The target was the small subunit of an NAD(P)H nitrite reductase from Pseudomonadota. Its site consisted mostly of loops, with a little helix and strand, and the binder was an antibody Fv.

Target sequence: MTEWVKVCSKSELPDDSGVGALVHGHQIALFYQAELDRVFAIDNHDPVMDANVICHGIIGDLKGQWVVASPLLKQHYNLETGQCLEKSELRLRVWPVRVCQDQIEVQWAGA

Starting Fv: VH: EVQLLESGGGLVQPGGSLRLSCAASGFTFDEYIESWVRQAPGKGLEWVSAIIVADGSTYYADSVKGRFTISRDNSKNTLYLQMNSLRAEDTAVYYCARSELDYLTGFDLWGRGTLVTVSS VL: QSVLTQPPSVSAAPGQKVTISCSGSSSTGDLKFVSWYQQLPGTAPKLLIYDDSSRASGIPDRFSGSKSGTSATLGITGLQTGDEADYYCGTFDVEKRQAVFGGGTKLTVL

Computed backbone of the complex, before any changes:
Amino acid sequence: MTEWVKVCSKSELPDDSGVGALVHGHQIALFYQAELDRVFAIDNHDPVMDANVICHGIIGDLKGQWVVASPLLKQHYNLETGQCLEKSELRLRVWPVRVCQDQIEVQWAGA
Amino acid sequence: EVQLLESGGGLVQPGGSLRLSCAASGFTFDEYIESWVRQAPGKGLEWVSAIIVADGSTYYADSVKGRFTISRDNSKNTLYLQMNSLRAEDTAVYYCARSELDYLTGFDLWGRGTLVTVSS
Amino acid sequence: QSVLTQPPSVSAAPGQKVTISCSGSSSTGDLKFVSWYQQLPGTAPKLLIYDDSSRASGIPDRFSGSKSGTSATLGITGLQTGDEADYYCGTFDVEKRQAVFGGGTKLTVL
Repeated sequence: MTEWVKVCSKSELPDDSGVGALVHGHQIALFYQAELDRVFAIDNHDPVMDANVICHGIIGDLKGQWVVASPLLKQHYNLETGQCLEKSELRLRVWPVRVCQDQIEVQWAGA
Repeated sequence: EVQLLESGGGLVQPGGSLRLSCAASGFTFDEYIESWVRQAPGKGLEWVSAIIVADGSTYYADSVKGRFTISRDNSKNTLYLQMNSLRAEDTAVYYCARSELDYLTGFDLWGRGTLVTVSS
Repeated sequence: QSVLTQPPSVSAAPGQKVTISCSGSSSTGDLKFVSWYQQLPGTAPKLLIYDDSSRASGIPDRFSGSKSGTSATLGITGLQTGDEADYYCGTFDVEKRQAVFGGGTKLTVL
């Protein structure tokens, strides 16, 4: 059973930086890309450094992919698939996300 | 003024404990990584520990794991190093140093250091 | 426990160029995020170079850094007597999640 979980208002999501959110005890990084008018939701945990810091990363278009660069060691994760570009064995979880009446919602499918 | 200022150094016997503090001022504390770096008299620099201030993740050199604990209090802009089970080889000047989150090993601000002497 | 090797000392005359090497081992792999520090006698270290080759704020362009694989080099041109100091390289060991300093190099300006 899946559900849409309200996380924050869109106005709380700055253009240049991400926001960390807690959804059912799981830390999620949210990014708003203003040129696309898109919100992305990806795991906040960086497995390389074992730290919850992805929301401090910088997003951008790299080789036709929208990615986030980890702020610590700068590896890139695809914002749509979670795949690490530099380390094929690494993948972050991504979540469906939508904007409803100025509220950011993340689709949670359970454990 | 942007600065780091260490305190809490002193003379302690082997097996004893000591707590160092580092007061940060003039910058947004939780945007940085804070480290302790030590230098034994007449010797080189040795990185001891680091904390990512925003999320609290900690990292330690092998020589201090299990004996030292780094922590911070974001409301006081203060970094701490709790040193337990001290040994003679822990004798050093202890520096507080910061790096930007985006430039992990670029320690761009250092304190003046505080001397810890472990001797009987 | 430094896994980075630097020469214990180097010397050169005022106005000349010197290089200081920093070498990792096969166990460290390629060096990551190399930094360089100057430590004048009785003072805290000062950042010269970060991210392999970027100069820190206020550092003149006669200081330069480069990296190739497991080795890094600090270059200093136009040596001045005030450059006499200890110099340290630093890197990050990703597998251990630890910063690491080299053993240091004493620069003498003769």

Every structure and binding outcome described here was computed rather than measured. H: and L: mark heavy- and light-chain residues, numbered sequentially along each chain. Residues without a prefix, such as the histidine H56, belong to the target. Each variant was built on the reference, the best design up to that point, and compared with it.

## Variant 1

The binder was changed by L:S54→N + L:F92→I + L:A99→I, and predicted binding improved. In CDR-L3, L:F92 had rested against M49 and L73, which the smaller isoleucine only grazed. Neither of the other positions made steady contact before or after. Elsewhere, H:E31 gained a hydrogen bond to H56, and L:R97 settled against D50. These contacts may have helped, but no single substitution could be credited. This variant became the reference.

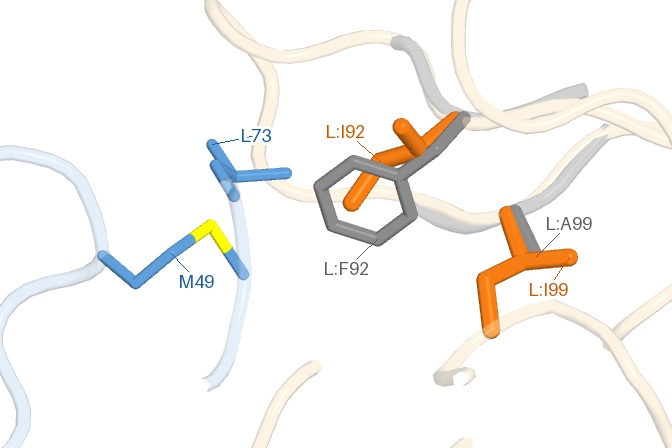
L:F92→I and L:A99→I are shown with M49 and L73, with old side chains in gray, new ones in orange and target residues in blue. Dashes in these pictures mark polar contacts in a single prediction; the text counts only contacts that most of the models share.

## Variant 2

L:I92→E was expected to lower affinity sharply. The isoleucine had lain at the edge of M49 and L73, whereas the glutamate variant could not be reliably placed on the target. A carboxylate beside these nonpolar side chains would probably shed water without finding a partner. The isoleucine stayed.

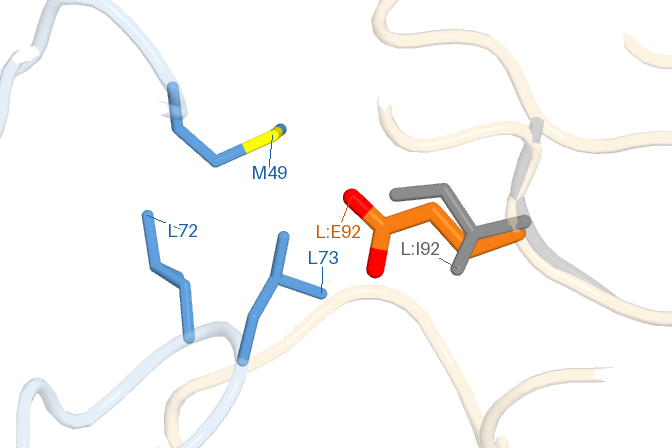
L:I92→E is overlaid on the earlier design's pose, with M49, L72 and L73.

## Variant 3

Next, H:Y103→Q was examined, and modelled binding was enhanced. This CDR-H3 tyrosine had only brushed K74, and the glutamine made no lasting contact. Neighbouring H:L104 also loosened from L72, so the contacts did not explain the gain. The substitution was carried into the reference.

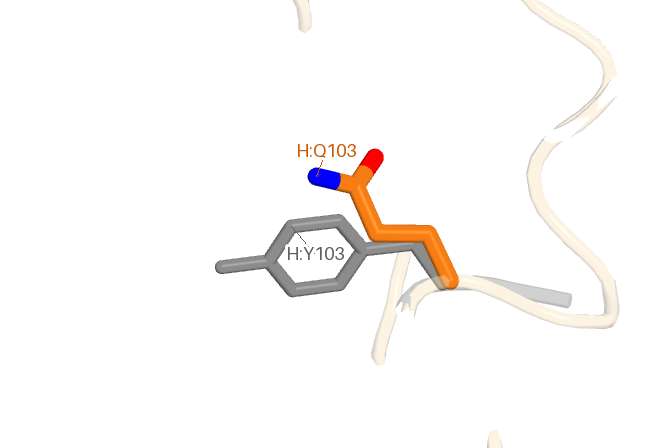
H:Y103→Q is shown, with no target residue near enough to draw.

## Variant 4

H:A54→V + H:L104→P + L:I92→F greatly weakened predicted binding. The valine in CDR-H2 lay against H56 as alanine had, and the phenylalanine restored packing on M49 and L73. The proline kept the leucine's faint contact with L72 and L73, but not M49.

Elsewhere, H:I52 left V53, H:L101 left H56, and the backbone of H:D102 lost its hydrogen bond to K74. Proline restricts the backbone and may have distorted CDR-H3, though it was not tested alone. The reference was unchanged.

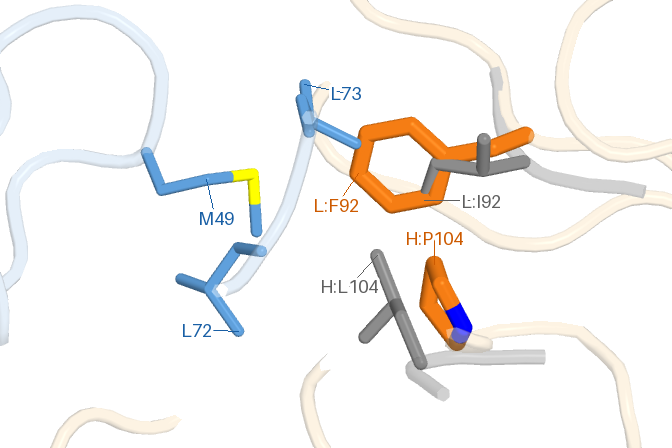
L:I92→F and H:L104→P are shown with M49, L72 and L73.

## Variant 5

With H:L101→A + H:L104→V + L:R97→F, computed binding was much diminished. The Fv took a different pose, with the alanine on K74, the valine on L72 and L73, and the phenylalanine on V53, H56 and P71.

Previously, H:L101 had covered H56, P71 and L72, while L:R97 had hydrogen-bonded to the backbone of P47 and V48 and leaned on M49. Alanine lacks leucine's reach and a phenyl ring cannot make those bonds, so the original pose plausibly lost its anchors. The variant was dropped.

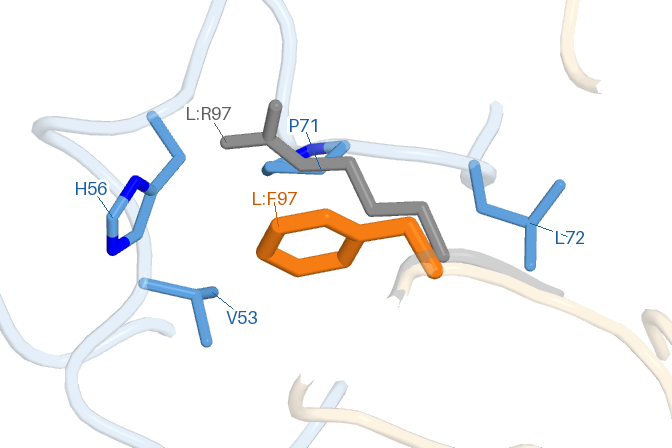
L:R97→F is shown with V53, H56, P71 and L72, with the old binder overlaid on the new pose.

## Variant 6

The binder received H:S57→F + H:L101→V + H:D102→E, and a large impairment was predicted. No dependable pose emerged. The serine had sat lightly against D50 and A51, where a ring might crowd the loop. Valine may have been too short for the leucine's patch, and glutamate lengthened the residue whose backbone held K74. These effects could not be separated, and none of the substitutions was kept.

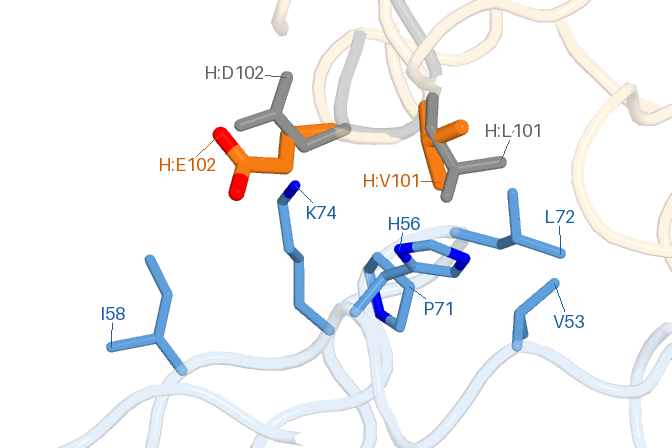
H:L101→V and H:D102→E are shown with V53, H56, I58, P71, L72 and K74.

## Variant 7

H:Y59→W + H:L101→V + H:L104→F was expected to reduce affinity greatly. The tryptophan preserved the tyrosine's packing and hydrogen bond at M49 and also reached A51. The phenylalanine and L:I92 both pressed on M49.

However, the valine retained only P71, while H:I52 lost L72 and H:A54 lost H56. Extra packing around M49 apparently could not make up for uncovering H56 and L72. The reference stood.

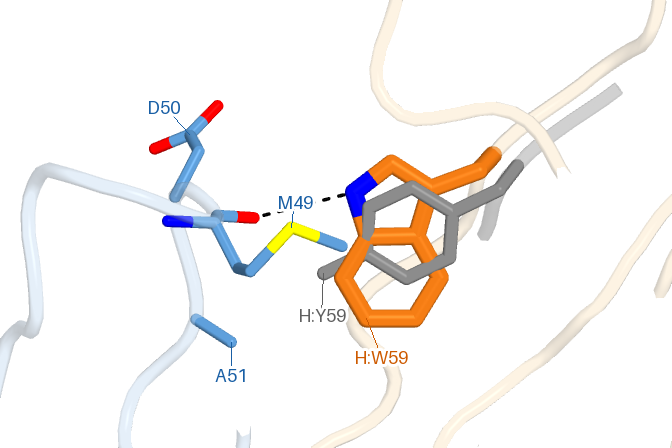
H:Y59→W is shown with M49, D50 and A51.

## Variant 8

Here H:Y32→N + H:A54→V + H:E100→K was examined, and predicted binding was enhanced. H:32 in CDR-H1 and H:100 in CDR-H3 had no steady target contact in either form. The valine offered H56 more nonpolar surface than alanine, but the contacts were otherwise unchanged and left the cause open. The result did suggest that this valine alone had not caused the loss in variant 4. All three substitutions entered the reference.

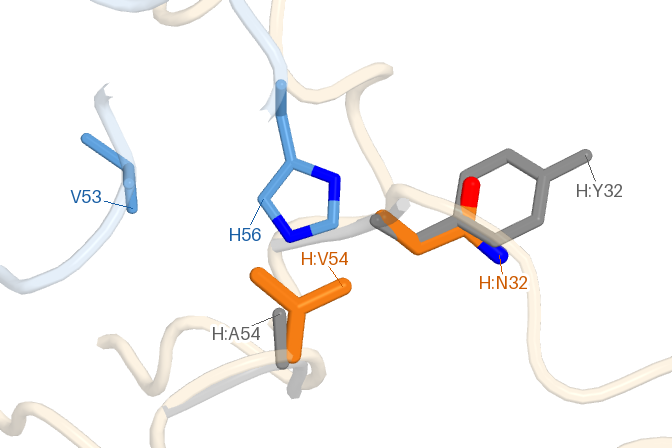
H:A54→V and H:Y32→N are shown with V53 and H56.

## Variant 9

H:D102→H + L:F33→L + L:V94→Q left modelled binding about as it was. The histidine kept the hydrogen bond to K74, consistent with that bond coming from the binder's backbone. In CDR-L1, leucine held L73 but gave up the phenylalanine's contact with K74. The glutamine lay against L73 as valine had, presumably through its methylene groups. With no clear gain, the reference was retained.

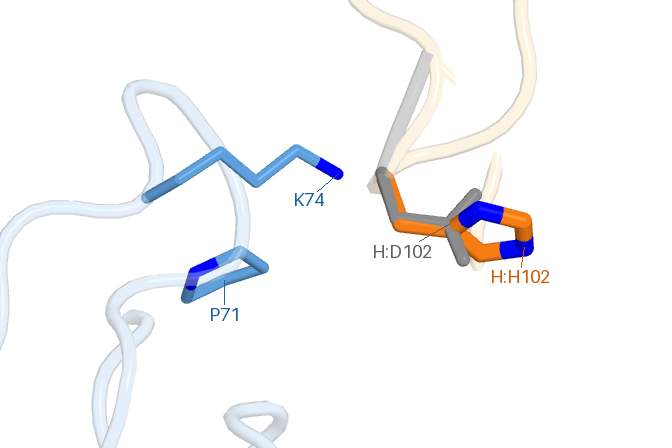
H:D102→H is shown with P71 and K74.

## Variant 10

For H:S57→D + H:D102→V + L:V94→D, predicted binding fell steeply. The serine had rested on A51 and L:V94 on L73, but the variant had no reliable pose. Short, charged aspartates probably suited these nonpolar neighbours poorly, and a branched valine might have strained the backbone that bonded to K74. The variant was set aside.

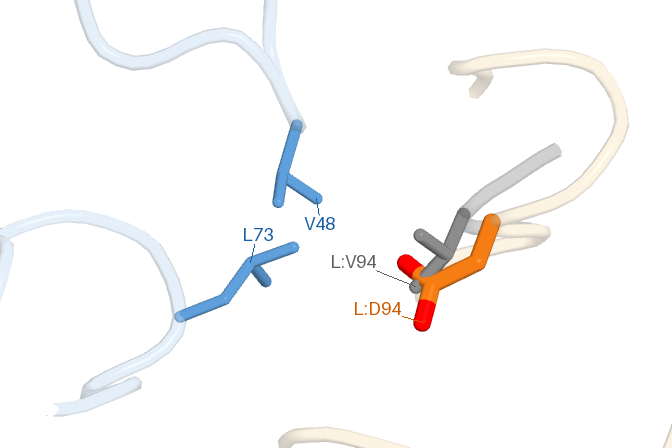
L:V94→D is overlaid on the earlier design's pose, with V48 and L73.

## Variant 11

The binder was changed by H:E31→F + H:D55→S + H:L101→I, and computed binding was impaired. The phenylalanine replaced a hydrogen bond to H56 with packing. The serine still touched N52 but lacked the aspartate's bond to its backbone. The isoleucine met V53 and P71 while leaving H56 and L72, suggesting that shape mattered as well as hydrophobicity. The reference remained.

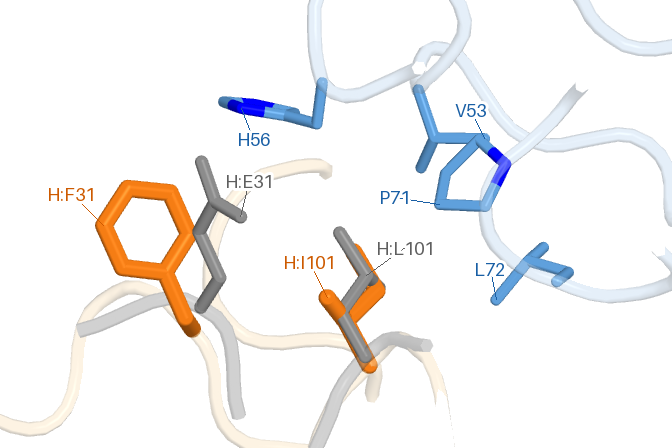
H:L101→I and H:E31→F are shown with V53, H56, P71 and L72.

## Variant 12

H:Y59→R + H:L101→N + L:I92→L was expected to lower affinity severely. The complex could not be modelled with confidence. Arginine removed the aromatic ring from M49, and asparagine put a polar amide where leucine had covered H56, P71 and L72. Either seemed a likelier cause than the conservative light-chain substitution. Nothing was carried forward.

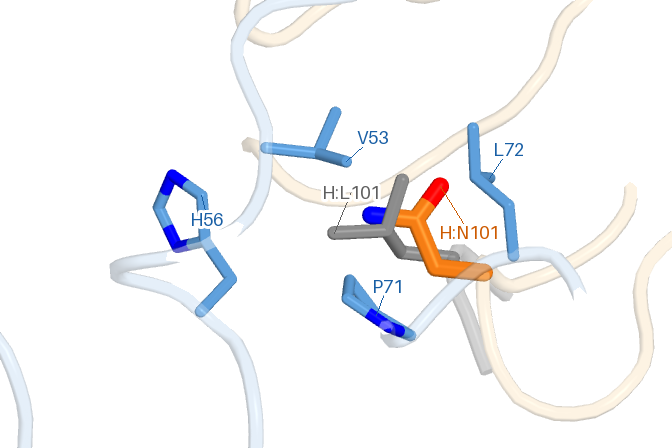
H:L101→N is shown with V53, H56, P71 and L72.

## Variant 13

When H:D55→E + H:L101→S + L:V94→S was examined, modelled binding was strongly diminished. The glutamate kept the bond to the N52 backbone and extended its packing to A51 and V53, and L:R97 gained a salt bridge with D50. Yet H:S101 merely skimmed P71, and L:S94 only brushed V48, L73 and K87. The lost hydrophobic packing probably outweighed the additions, and the reference held.

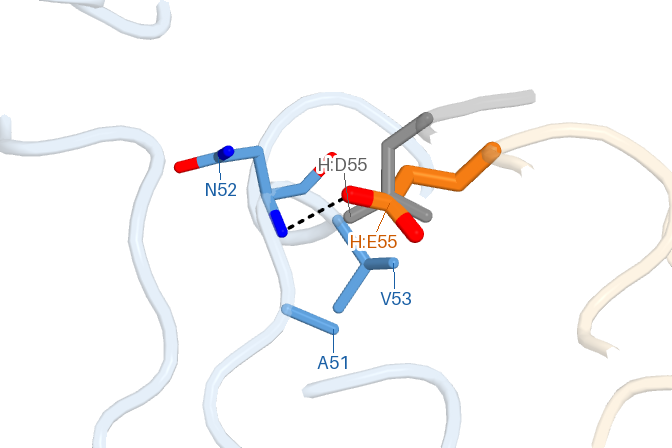
H:D55→E is shown with A51, N52 and V53.

## Variant 14

H:D55→S + H:Y59→H + H:D102→E weakened predicted binding. Serine again lost the bond to the N52 backbone. The histidine still hydrogen-bonded to the M49 backbone but lacked the tyrosine's packing, and H:I52 slipped off L72. The glutamate preserved the backbone bond to K74, so the CDR-H2 substitutions were the likelier cause. The variant was not kept.

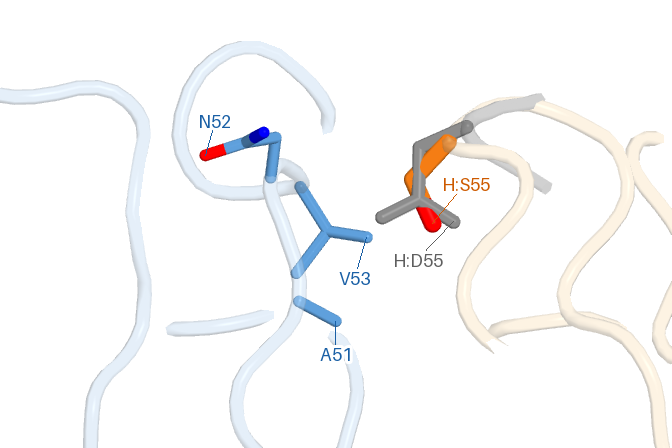
H:D55→S is shown with A51, N52 and V53.

## The resulting design

Variant 8 was the best overall, with a confidently modelled interface and far better predicted binding than the start. It carried H:Y32→N + H:A54→V + H:E100→K + H:Y103→Q + L:S54→N + L:F92→I + L:A99→I.

Final Fv: VH: EVQLLESGGGLVQPGGSLRLSCAASGFTFDENIESWVRQAPGKGLEWVSAIIVVDGSTYYADSVKGRFTISRDNSKNTLYLQMNSLRAEDTAVYYCARSKLDQLTGFDLWGRGTLVTVSS VL: QSVLTQPPSVSAAPGQKVTISCSGSSSTGDLKFVSWYQQLPGTAPKLLIYDDSNRASGIPDRFSGSKSGTSATLGITGLQTGDEADYYCGTIDVEKRQIVFGGGTKLTVL

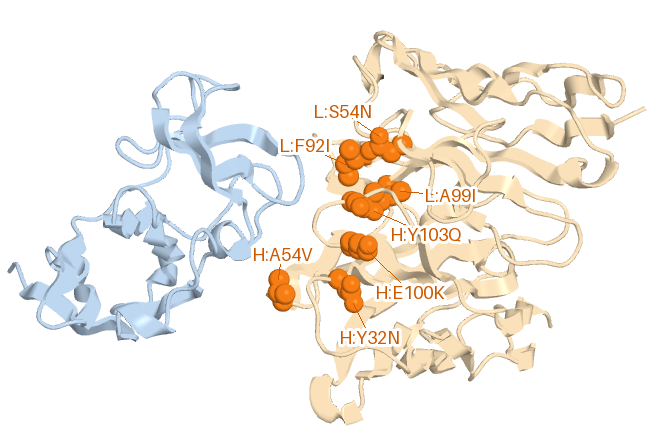
The whole final complex is shown with the target in pale blue, the binder in pale orange and side chains that differ from the start as orange spheres.

## What the target wanted

The predictions favored well-fitted nonpolar cover, with leucine at H:101 across H56, P71 and L72. Every variant replacing it fared worse, although each also carried other substitutions. Around it, H:I52 covered L72, H:V54 met H56, the small H:S57 met A51, and L:F33 and L:V94 covered L73.

The favored polar contacts mostly reached the target's backbone: a carboxylate at H:55 for N52, an aromatic hydrogen-bond donor at H:59 for M49, and arginine at L:97 for P47 and V48. H:E31 bonded to H56, while H:102 held K74 through its own backbone and could do so with aspartate, glutamate or histidine.

The clearest thing to avoid was a negative charge at L:92, beside M49 and L73. Combined substitutions also argued against small or polar residues at H:101, aspartate at L:94, bulk or charge at H:57, and proline at H:104. Predicted gains came from changes at or beyond the rim that left the central contacts in place.